# Fitting a nanobody to a DUF4189 protein

How does a binder grip a surface where greasy side chains lie beside serines and charged groups? That is the problem at this site on a DUF4189 domain-containing protein from Burkholderiales, where strands, a helix and loops meet.

Target sequence: MKTFVLWGLLLGLLISHQLSHAQAYPCSGPGPGEVVVGQTPGGQGVASMQLCQRAATQQQQPPVRWESRWGAIATDAPHAVLGTSTGQKSQASAERAATNDCMAKGGQNCVLQISYANTCAALAVSSKSTGTASRVGLADAEKAATKACQDGGGSDCRIYYSSCTQSQPIQ

Starting nanobody: QLQLVESGGGLVQAGGSMRLSCAASGSSFGAAVGWHRQAPGKQRELVAAIVFGITFYDDSVKGRFTISRDNTKNTVYLQMNSLKVEDTAVYYCARSNGFSLVDPDYWGQGTQVTVSS

This is the structural model for those sequences.
Amino acid sequence: MKTFVLWGLLLGLLISHQLSHAQAYPCSGPGPGEVVVGQTPGGQGVASMQLCQRAATQQQQPPVRWESRWGAIATDAPHAVLGTSTGQKSQASAERAATNDCMAKGGQNCVLQISYANTCAALAVSSKSTGTASRVGLADAEKAATKACQDGGGSDCRIYYSSCTQSQPIQ
Amino acid sequence: QLQLVESGGGLVQAGGSMRLSCAASGSSFGAAVGWHRQAPGKQRELVAAIVFGITFYDDSVKGRFTISRDNTKNTVYLQMNSLKVEDTAVYYCARSNGFSLVDPDYWGQGTQVTVSS
Repeated sequence: MKTFVLWGLLLGLLISHQLSHAQAYPCSGPGPGEVVVGQTPGGQGVASMQLCQRAATQQQQPPVRWESRWGAIATDAPHAVLGTSTGQKSQASAERAATNDCMAKGGQNCVLQISYANTCAALAVSSKSTGTASRVGLADAEKAATKACQDGGGSDCRIYYSSCTQSQPIQ
Repeated sequence: QLQLVESGGGLVQAGGSMRLSCAASGSSFGAAVGWHRQAPGKQRELVAAIVFGITFYDDSVKGRFTISRDNTKNTVYLQMNSLKVEDTAVYYCARSNGFSLVDPDYWGQGTQVTVSS
């Protein structure tokens, strides 16, 4: 009875690994309708082998190229104006768009606060200081901007603006 | 030239209420405006602020004082409720060209608030 339980556990583990990889099987390379999903370790007289999956279970897609997307934040404090941009194809375009947005809202001397790519940015304010930061996630950007505001001497720092910009796939 | 003129100060009993006004002329208040106060023998301290429409308060006045602004009248207010003797001070309206009201660029002349026991 103990030996059958041990064999049953080993067989169950192998089945679970196969189910986790959804019909993964050894292959000599990706052929039509296949994608490479892993590789077996080599050694002890056994060659390393690629593992493939059929396209019917994992749709074959062309290689995805990613293009960066930029955003920026600009302000005119004497005129109480915030200008912003997201989704811009370059840093220069993002900065120009944020400055133009600030000017269109009544700014006259718009100042760039931050530019960022493929991330999230936040602007925190207090009565004593401000803080800006960018991070991959929105919550992390807000936390980092708040900390920068606090490090500048602010108490009760609060988020005034935050946003994200994401890279875009291109064909 | 921006000029700031405070009004509304005077004598009030402890527990009472008072509203201060600050009228701006020559320019708007911009993004950062606030009220400071200076009690006898003490340094001037920031009491309340508006920065990009977000309000901030010193812990000693939080829940009792309310800062607000009326852009149509180019005026900032400080509503002071549940006044205490320690609120006795000269109150100054101030504005910054930036975000920080630690060292404001413009000050009013001040208005005296006296809270009697």

Every structure and binding outcome here is computed, and none is measured. Numbering is sequential along each chain, with no antibody scheme. Each mutant is made from, and compared with, the best design so far.

## F to Q at position 56

The binder's F56, in its CDR2 loop, lies against target V125, S126, S127, D156 and R158. Is there a binding penalty for glutamine?

Prediction: Yes, a large one. No reliable complex emerges, probably because a flexible amide cannot substitute for the broad ring. F56 stays.

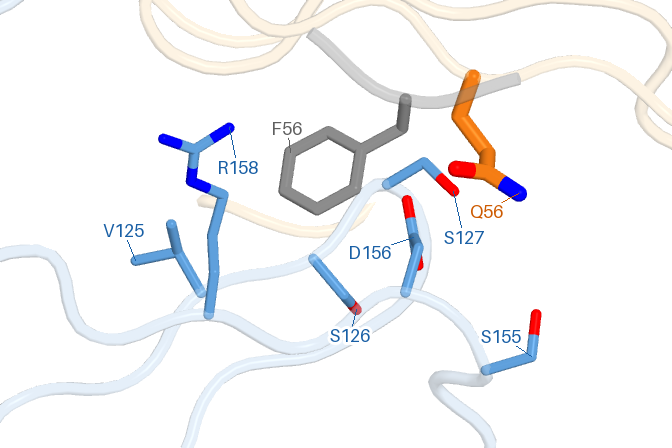
F to Q at position 56 near V125 and R158, with the old side chain gray, the new orange and target residues blue. These views use one predicted model apiece and draw its polar contacts as dashes; only those that persist from model to model count as bonds in the text.

## V to I at position 51, I to E at 54, F to L at 99

V51 touches target V125, I54 meets target R158 and Y160, and F99 in CDR3 contacts target T75 and T130. Are these replacements favourable?

Prediction: Yes, and all three carry forward. On the target, I51 adds S127, L99 adds A77, and E54 trades its packing for a salt bridge to R158. Binder S100 also reaches target S129. Any of these could contribute.

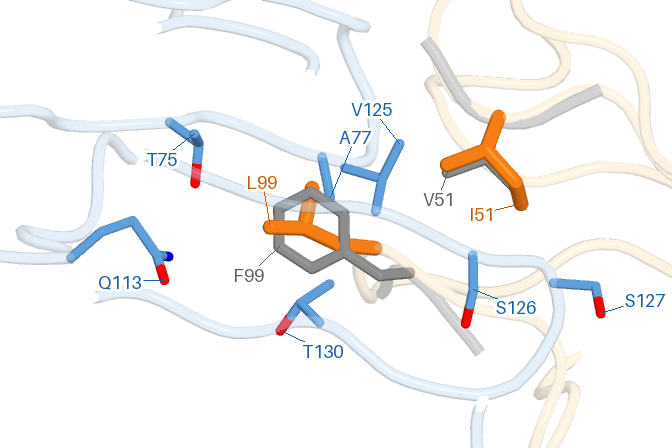
F to L at 99 and V to I at 51, with target A77, V125, S127 and T130.

## S to H at position 100

S100 touches target K128 and S129 and hydrogen-bonds to the K128 backbone. Is binding tighter, looser or the same with histidine?

Prediction: Tighter, so H100 is kept. It touches both residues, though without the hydrogen bond in this model. Its ring may cover the loop more fully.

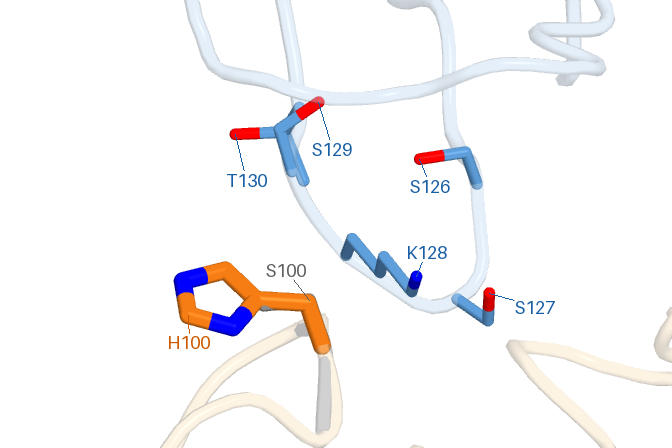
S to H at 100, beside target K128 and S129.

## F to L at position 29

F29 in CDR1 has no consistent target contact. Does this mutant bind worse?

Prediction: No, it is about equivalent, and F29 stays. Leucine also lacks a steady contact, which may explain the tolerance. Binder S28 gains a hydrogen bond to the target's P78 backbone, without evident benefit.

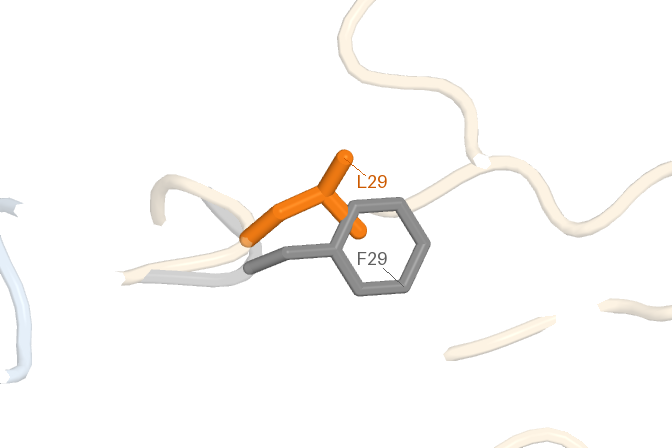
F to L at 29, with no target residue close enough to show.

## A to M at position 31, F to V at 52, E to D at 54

A31 nestles against target A77 and A80, with a backbone hydrogen bond to A77. F52 contacts target T75, A80, V81 and Y160, while E54 pairs with target R158. Is there a penalty?

Prediction: Yes, a severe one, with no dependable pose. Methionine may crowd the helix, or the shorter valine and aspartate may fall short of their partners.

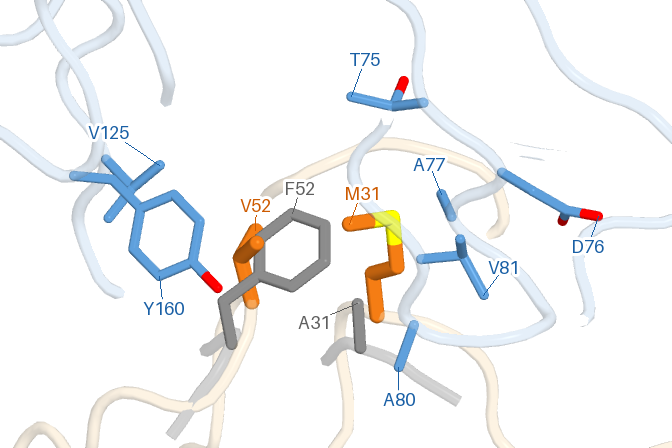
A to M at 31 and F to V at 52, near target A77, A80 and Y160.

## N to R at position 97, L to F at 99, H to N at 100

N97 touches target P78, L99 meets target A77 and T130, and H100 covers target K128 and S129. Does this combination help binding?

Prediction: No, it is strongly unfavourable, and the binder's placement becomes uncertain. The starting design accommodates F99, so suspicion leans toward the other replacements or the combination.

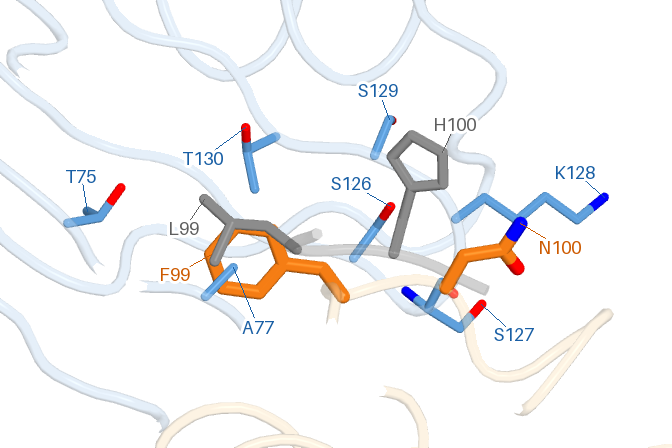
L to F at 99 and H to N at 100, near target A77, K128 and T130.

## V to W at position 102

V102 rests on target K128. Is tryptophan's verdict tighter, looser or the same?

Prediction: Much looser. W102 keeps that contact and adds a backbone hydrogen bond to target S127, while binder F52 loses target T75. Bulk may be the problem, but the contacts do not clearly explain it.

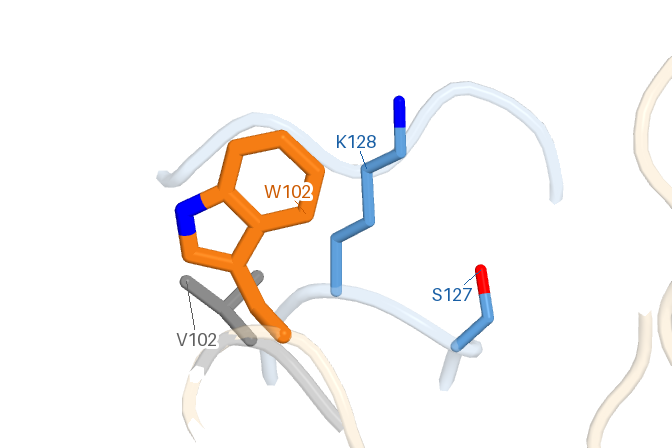
V to W at 102, beside target S127 and K128.

## A to P at position 49, F to Y at 52, L to Y at 99

A49 grazes target S127. F52 sits among target T75, A80, V81 and Y160, and L99 against target A77 and T130. Is this mutant a weaker binder?

Prediction: Yes, far weaker, with no convincing complex. Proline could distort the binder's strand, and either tyrosine could bury an unpaired hydroxyl.

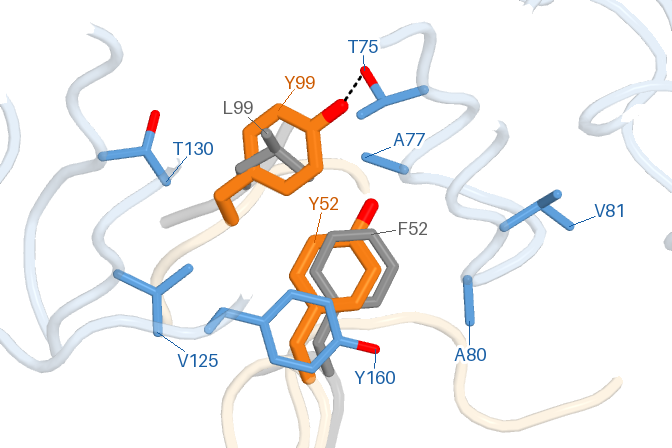
F to Y at 52 and L to Y at 99, near target V81, T130 and Y160.

## G to T at position 30, F to Q at 56, L to S at 99

G30 brushes target residues A77 to A80. F56 spans target V125 to S127, D156 and R158, and L99 meets target A77 and T130. Do these replacements cost anything?

Prediction: Yes, a great deal, leaving the pose unresolved. Q56 alone does similar damage in the starting design, so it may be sufficient here.

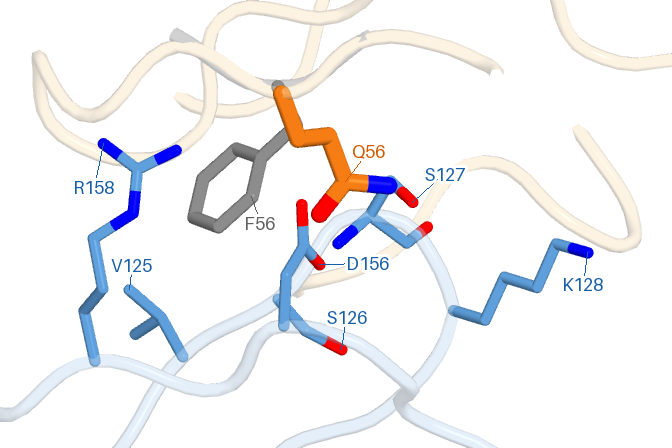
F to Q at 56, with the mutant laid onto the earlier design's pose near target V125 and R158.

## F to L at position 29, E to L at 54, V to A at 102

F29 has no steady partner, E54 pairs with target R158, and V102 touches target K128. Is this set favourable?

Prediction: Yes, and it becomes the best design so far. L54 exchanges the salt bridge for packing against target R158 and Y160, A102 still reaches target K128, and L29 remains unengaged. Binder S28 bonds to the target's P78 backbone, while I51 loses target S127.

Since L29 alone is neutral, the gain probably involves the other two. Leucine suits arginine's hydrocarbon stem and tyrosine's ring, and alanine may fit more easily beside the loop.

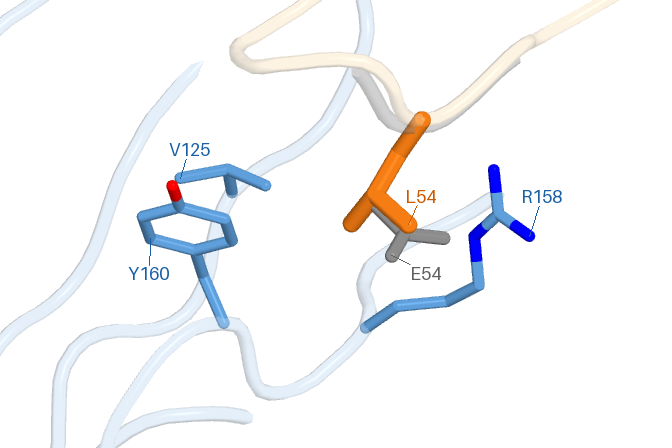
E to L at 54, with target V125, R158 and Y160.

## L to Y at position 101

L101 shares a backbone hydrogen bond with target S127. Does tyrosine tighten binding, loosen it or leave it alone?

Prediction: It loosens it greatly. The bond survives, A102 adds another to target S127, and L99 gains target T75. However, binder F56 and framework residue L46 both lose target S127, and L46 also loses target K128. The ring may unsettle packing around this loop.

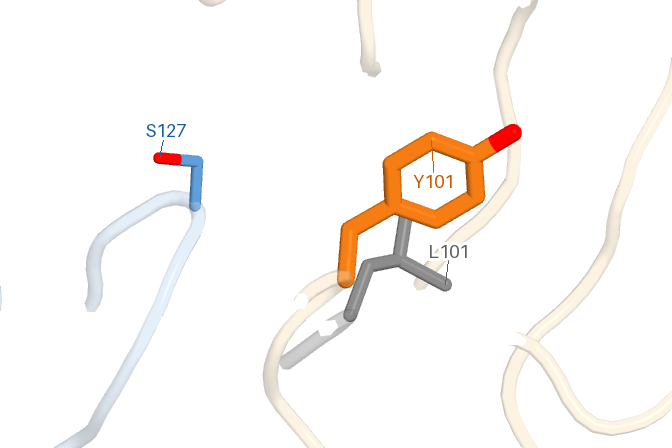
L to Y at 101, beside target S127.

## A to I at position 31, L to D at 54, R to V at 95

A31 fits against target A77 and A80, L54 against target R158 and Y160, and R95 against target P78. Does this mutant bind less well?

Prediction: Yes, far less well, and it finds no trustworthy pose. Crowding at 31 or lost packing at 54 or 95 could be responsible.

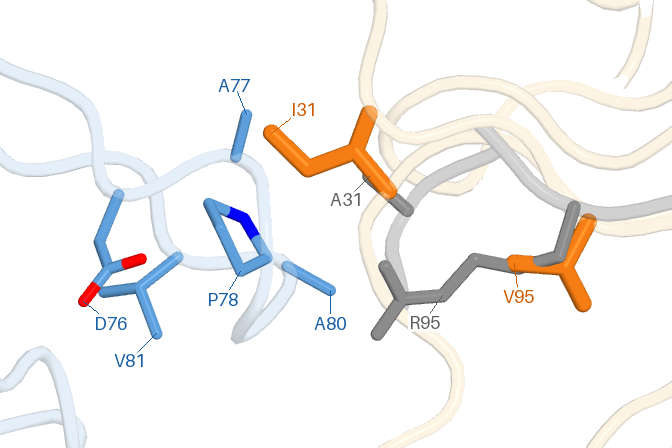
A to I at 31 and R to V at 95, near target A77, P78 and A80.

## F to L at position 56

F56 still covers target V125 to S127, D156 and R158. Does leucine carry a penalty?

Prediction: Yes. L56 keeps these partners except V125, and binder L46 loses target K128. A smaller hydrophobic group seems to do only part of the ring's job.

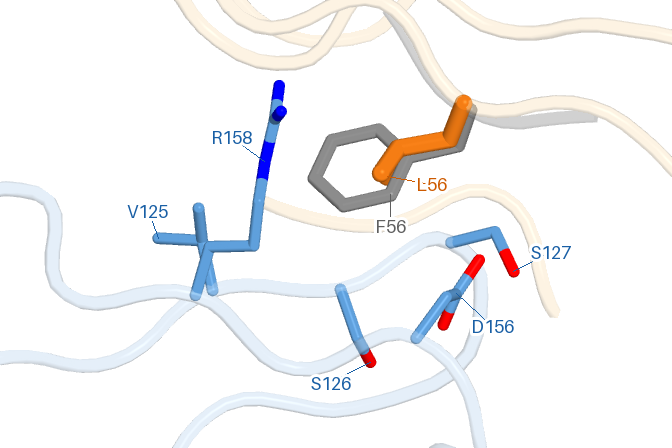
F to L at 56, near target V125, S127 and R158.

## F to I at position 52

F52 now touches target A80, V81 and Y160. Is isoleucine a favourable replacement?

Prediction: No, it is very unfavourable. Only the Y160 contact remains, although binder I51 regains target S127. The shorter, branched side chain apparently cannot span this patch.

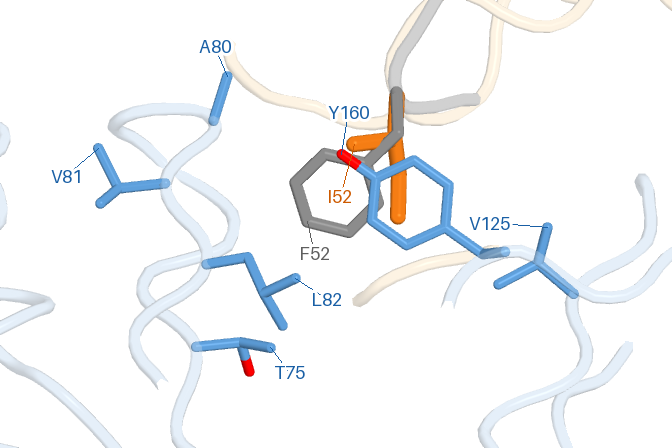
F to I at 52, near target A80, V81 and Y160.

## N to I at position 97

N97 now only skims target A77 and P78. Is binding with isoleucine tighter, looser or unchanged?

Prediction: Looser. I97 makes the same glancing contacts and I51 regains target S127, which leaves the decline unexplained.

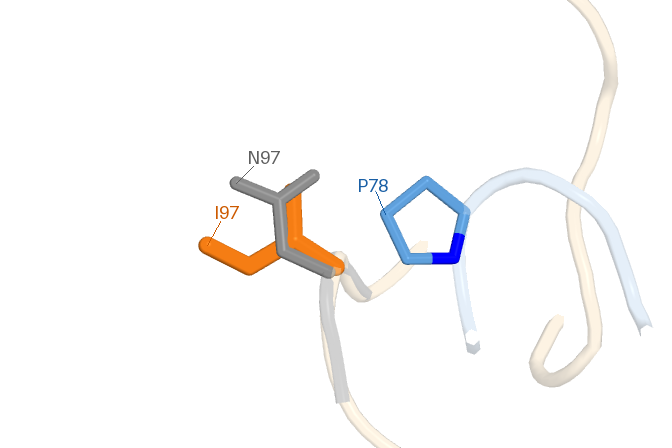
N to I at 97, beside target P78.

## F to Y at position 52, L to R at 54, H to D at 100

F52 contacts target A80, V81 and Y160, and L54 meets target R158 and Y160. H100 touches target K128 and S129, now bonding to the K128 backbone. Is this mutant worse?

Prediction: Yes, much worse, with no credible binding arrangement. R54 may repel target R158, and Y52 again brings a hydroxyl to a largely nonpolar patch, but no replacement is tested separately.

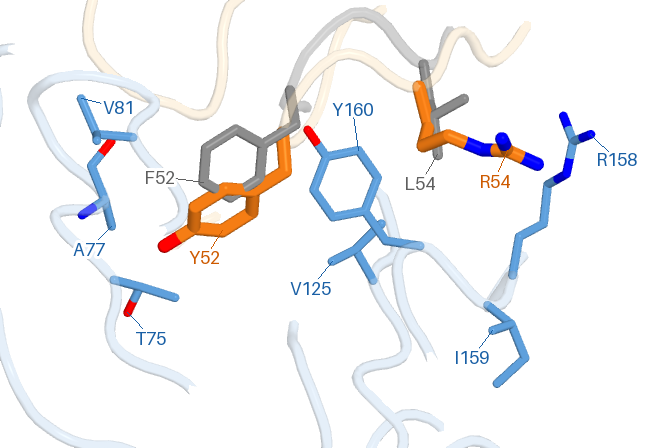
F to Y at 52 and L to R at 54, near target V81, R158 and Y160.

## R to L at position 95, G to M at 98, L to I at 99

R95 leans on target P78, G98 grazes target A77, and L99 touches target A77 and T130. Is there a binding penalty?

Prediction: Yes. L95 loses steady contact, M98 still only grazes, and I99 exchanges target A77 for T75, while I51 regains target S127. A weaker hold on the helix is a plausible cause.

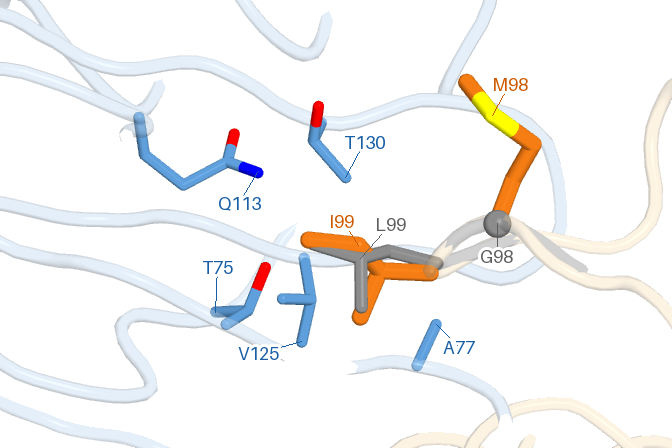
L to I at 99 and G to M at 98, near target T75, A77 and T130.

## G to Y at position 30, F to W at 52, F to N at 56

G30 lightly touches target A77, P78 and A80. F52 meets target A80, V81 and Y160, and F56 covers target V125 to S127, D156 and R158. Are these replacements favourable?

Prediction: No, they are highly unfavourable, and no clear pose emerges. N56 may share glutamine's shortcomings, while the larger rings could crowd the interface.

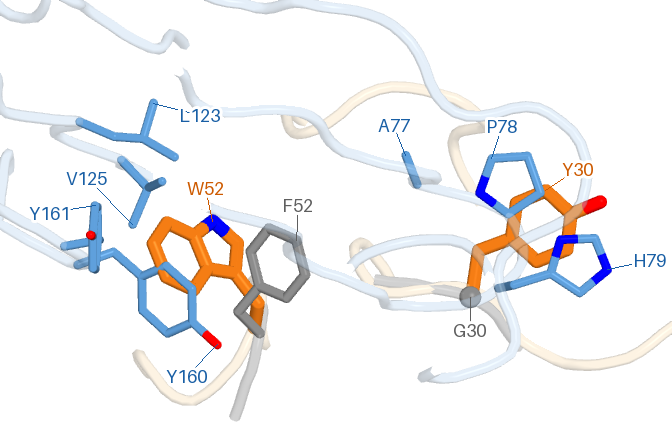
F to W at 52 and G to Y at 30, with the mutant laid onto the earlier design's pose near target P78 and Y160.

## What this target wants

The best design overall carries L29, I51, L54, L99, H100 and A102, and is predicted to bind far better than the start.

Final sequence: QLQLVESGGGLVQAGGSMRLSCAASGSSLGAAVGWHRQAPGKQRELVAAIIFGLTFYDDSVKGRFTISRDNTKNTVYLQMNSLKVEDTAVYYCARSNGLHLADPDYWGQGTQVTVSS

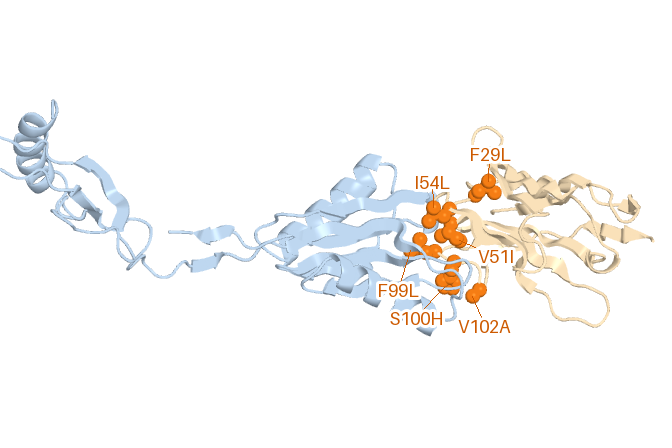
The final complex, with the target pale blue, the binder pale orange and side chains that differ from the start as orange spheres.

The predictions favour a hydrophobic CDR2 built around F52 and F56, where even aliphatic replacements lose ground. Beside them, I51 covers target V125 and L54 lies on target R158 and Y160, so a salt bridge to that arginine appears optional.

In CDR3, they favour histidine at 100 against target K128 and S129, and leucine at 101. L99 and the small A102 also fit, though both arrive alongside other replacements. Hydrogen bonds involving backbone atoms tie binder A31, T55 and L101 to target A77, R158 and S127, respectively.

The models argue against shrinking either phenylalanine, making 56 polar, placing large aromatics at 101 or 102, or putting isoleucine at 97. Enlarging A31 or F52 also looks risky, though that evidence comes only from combined replacements.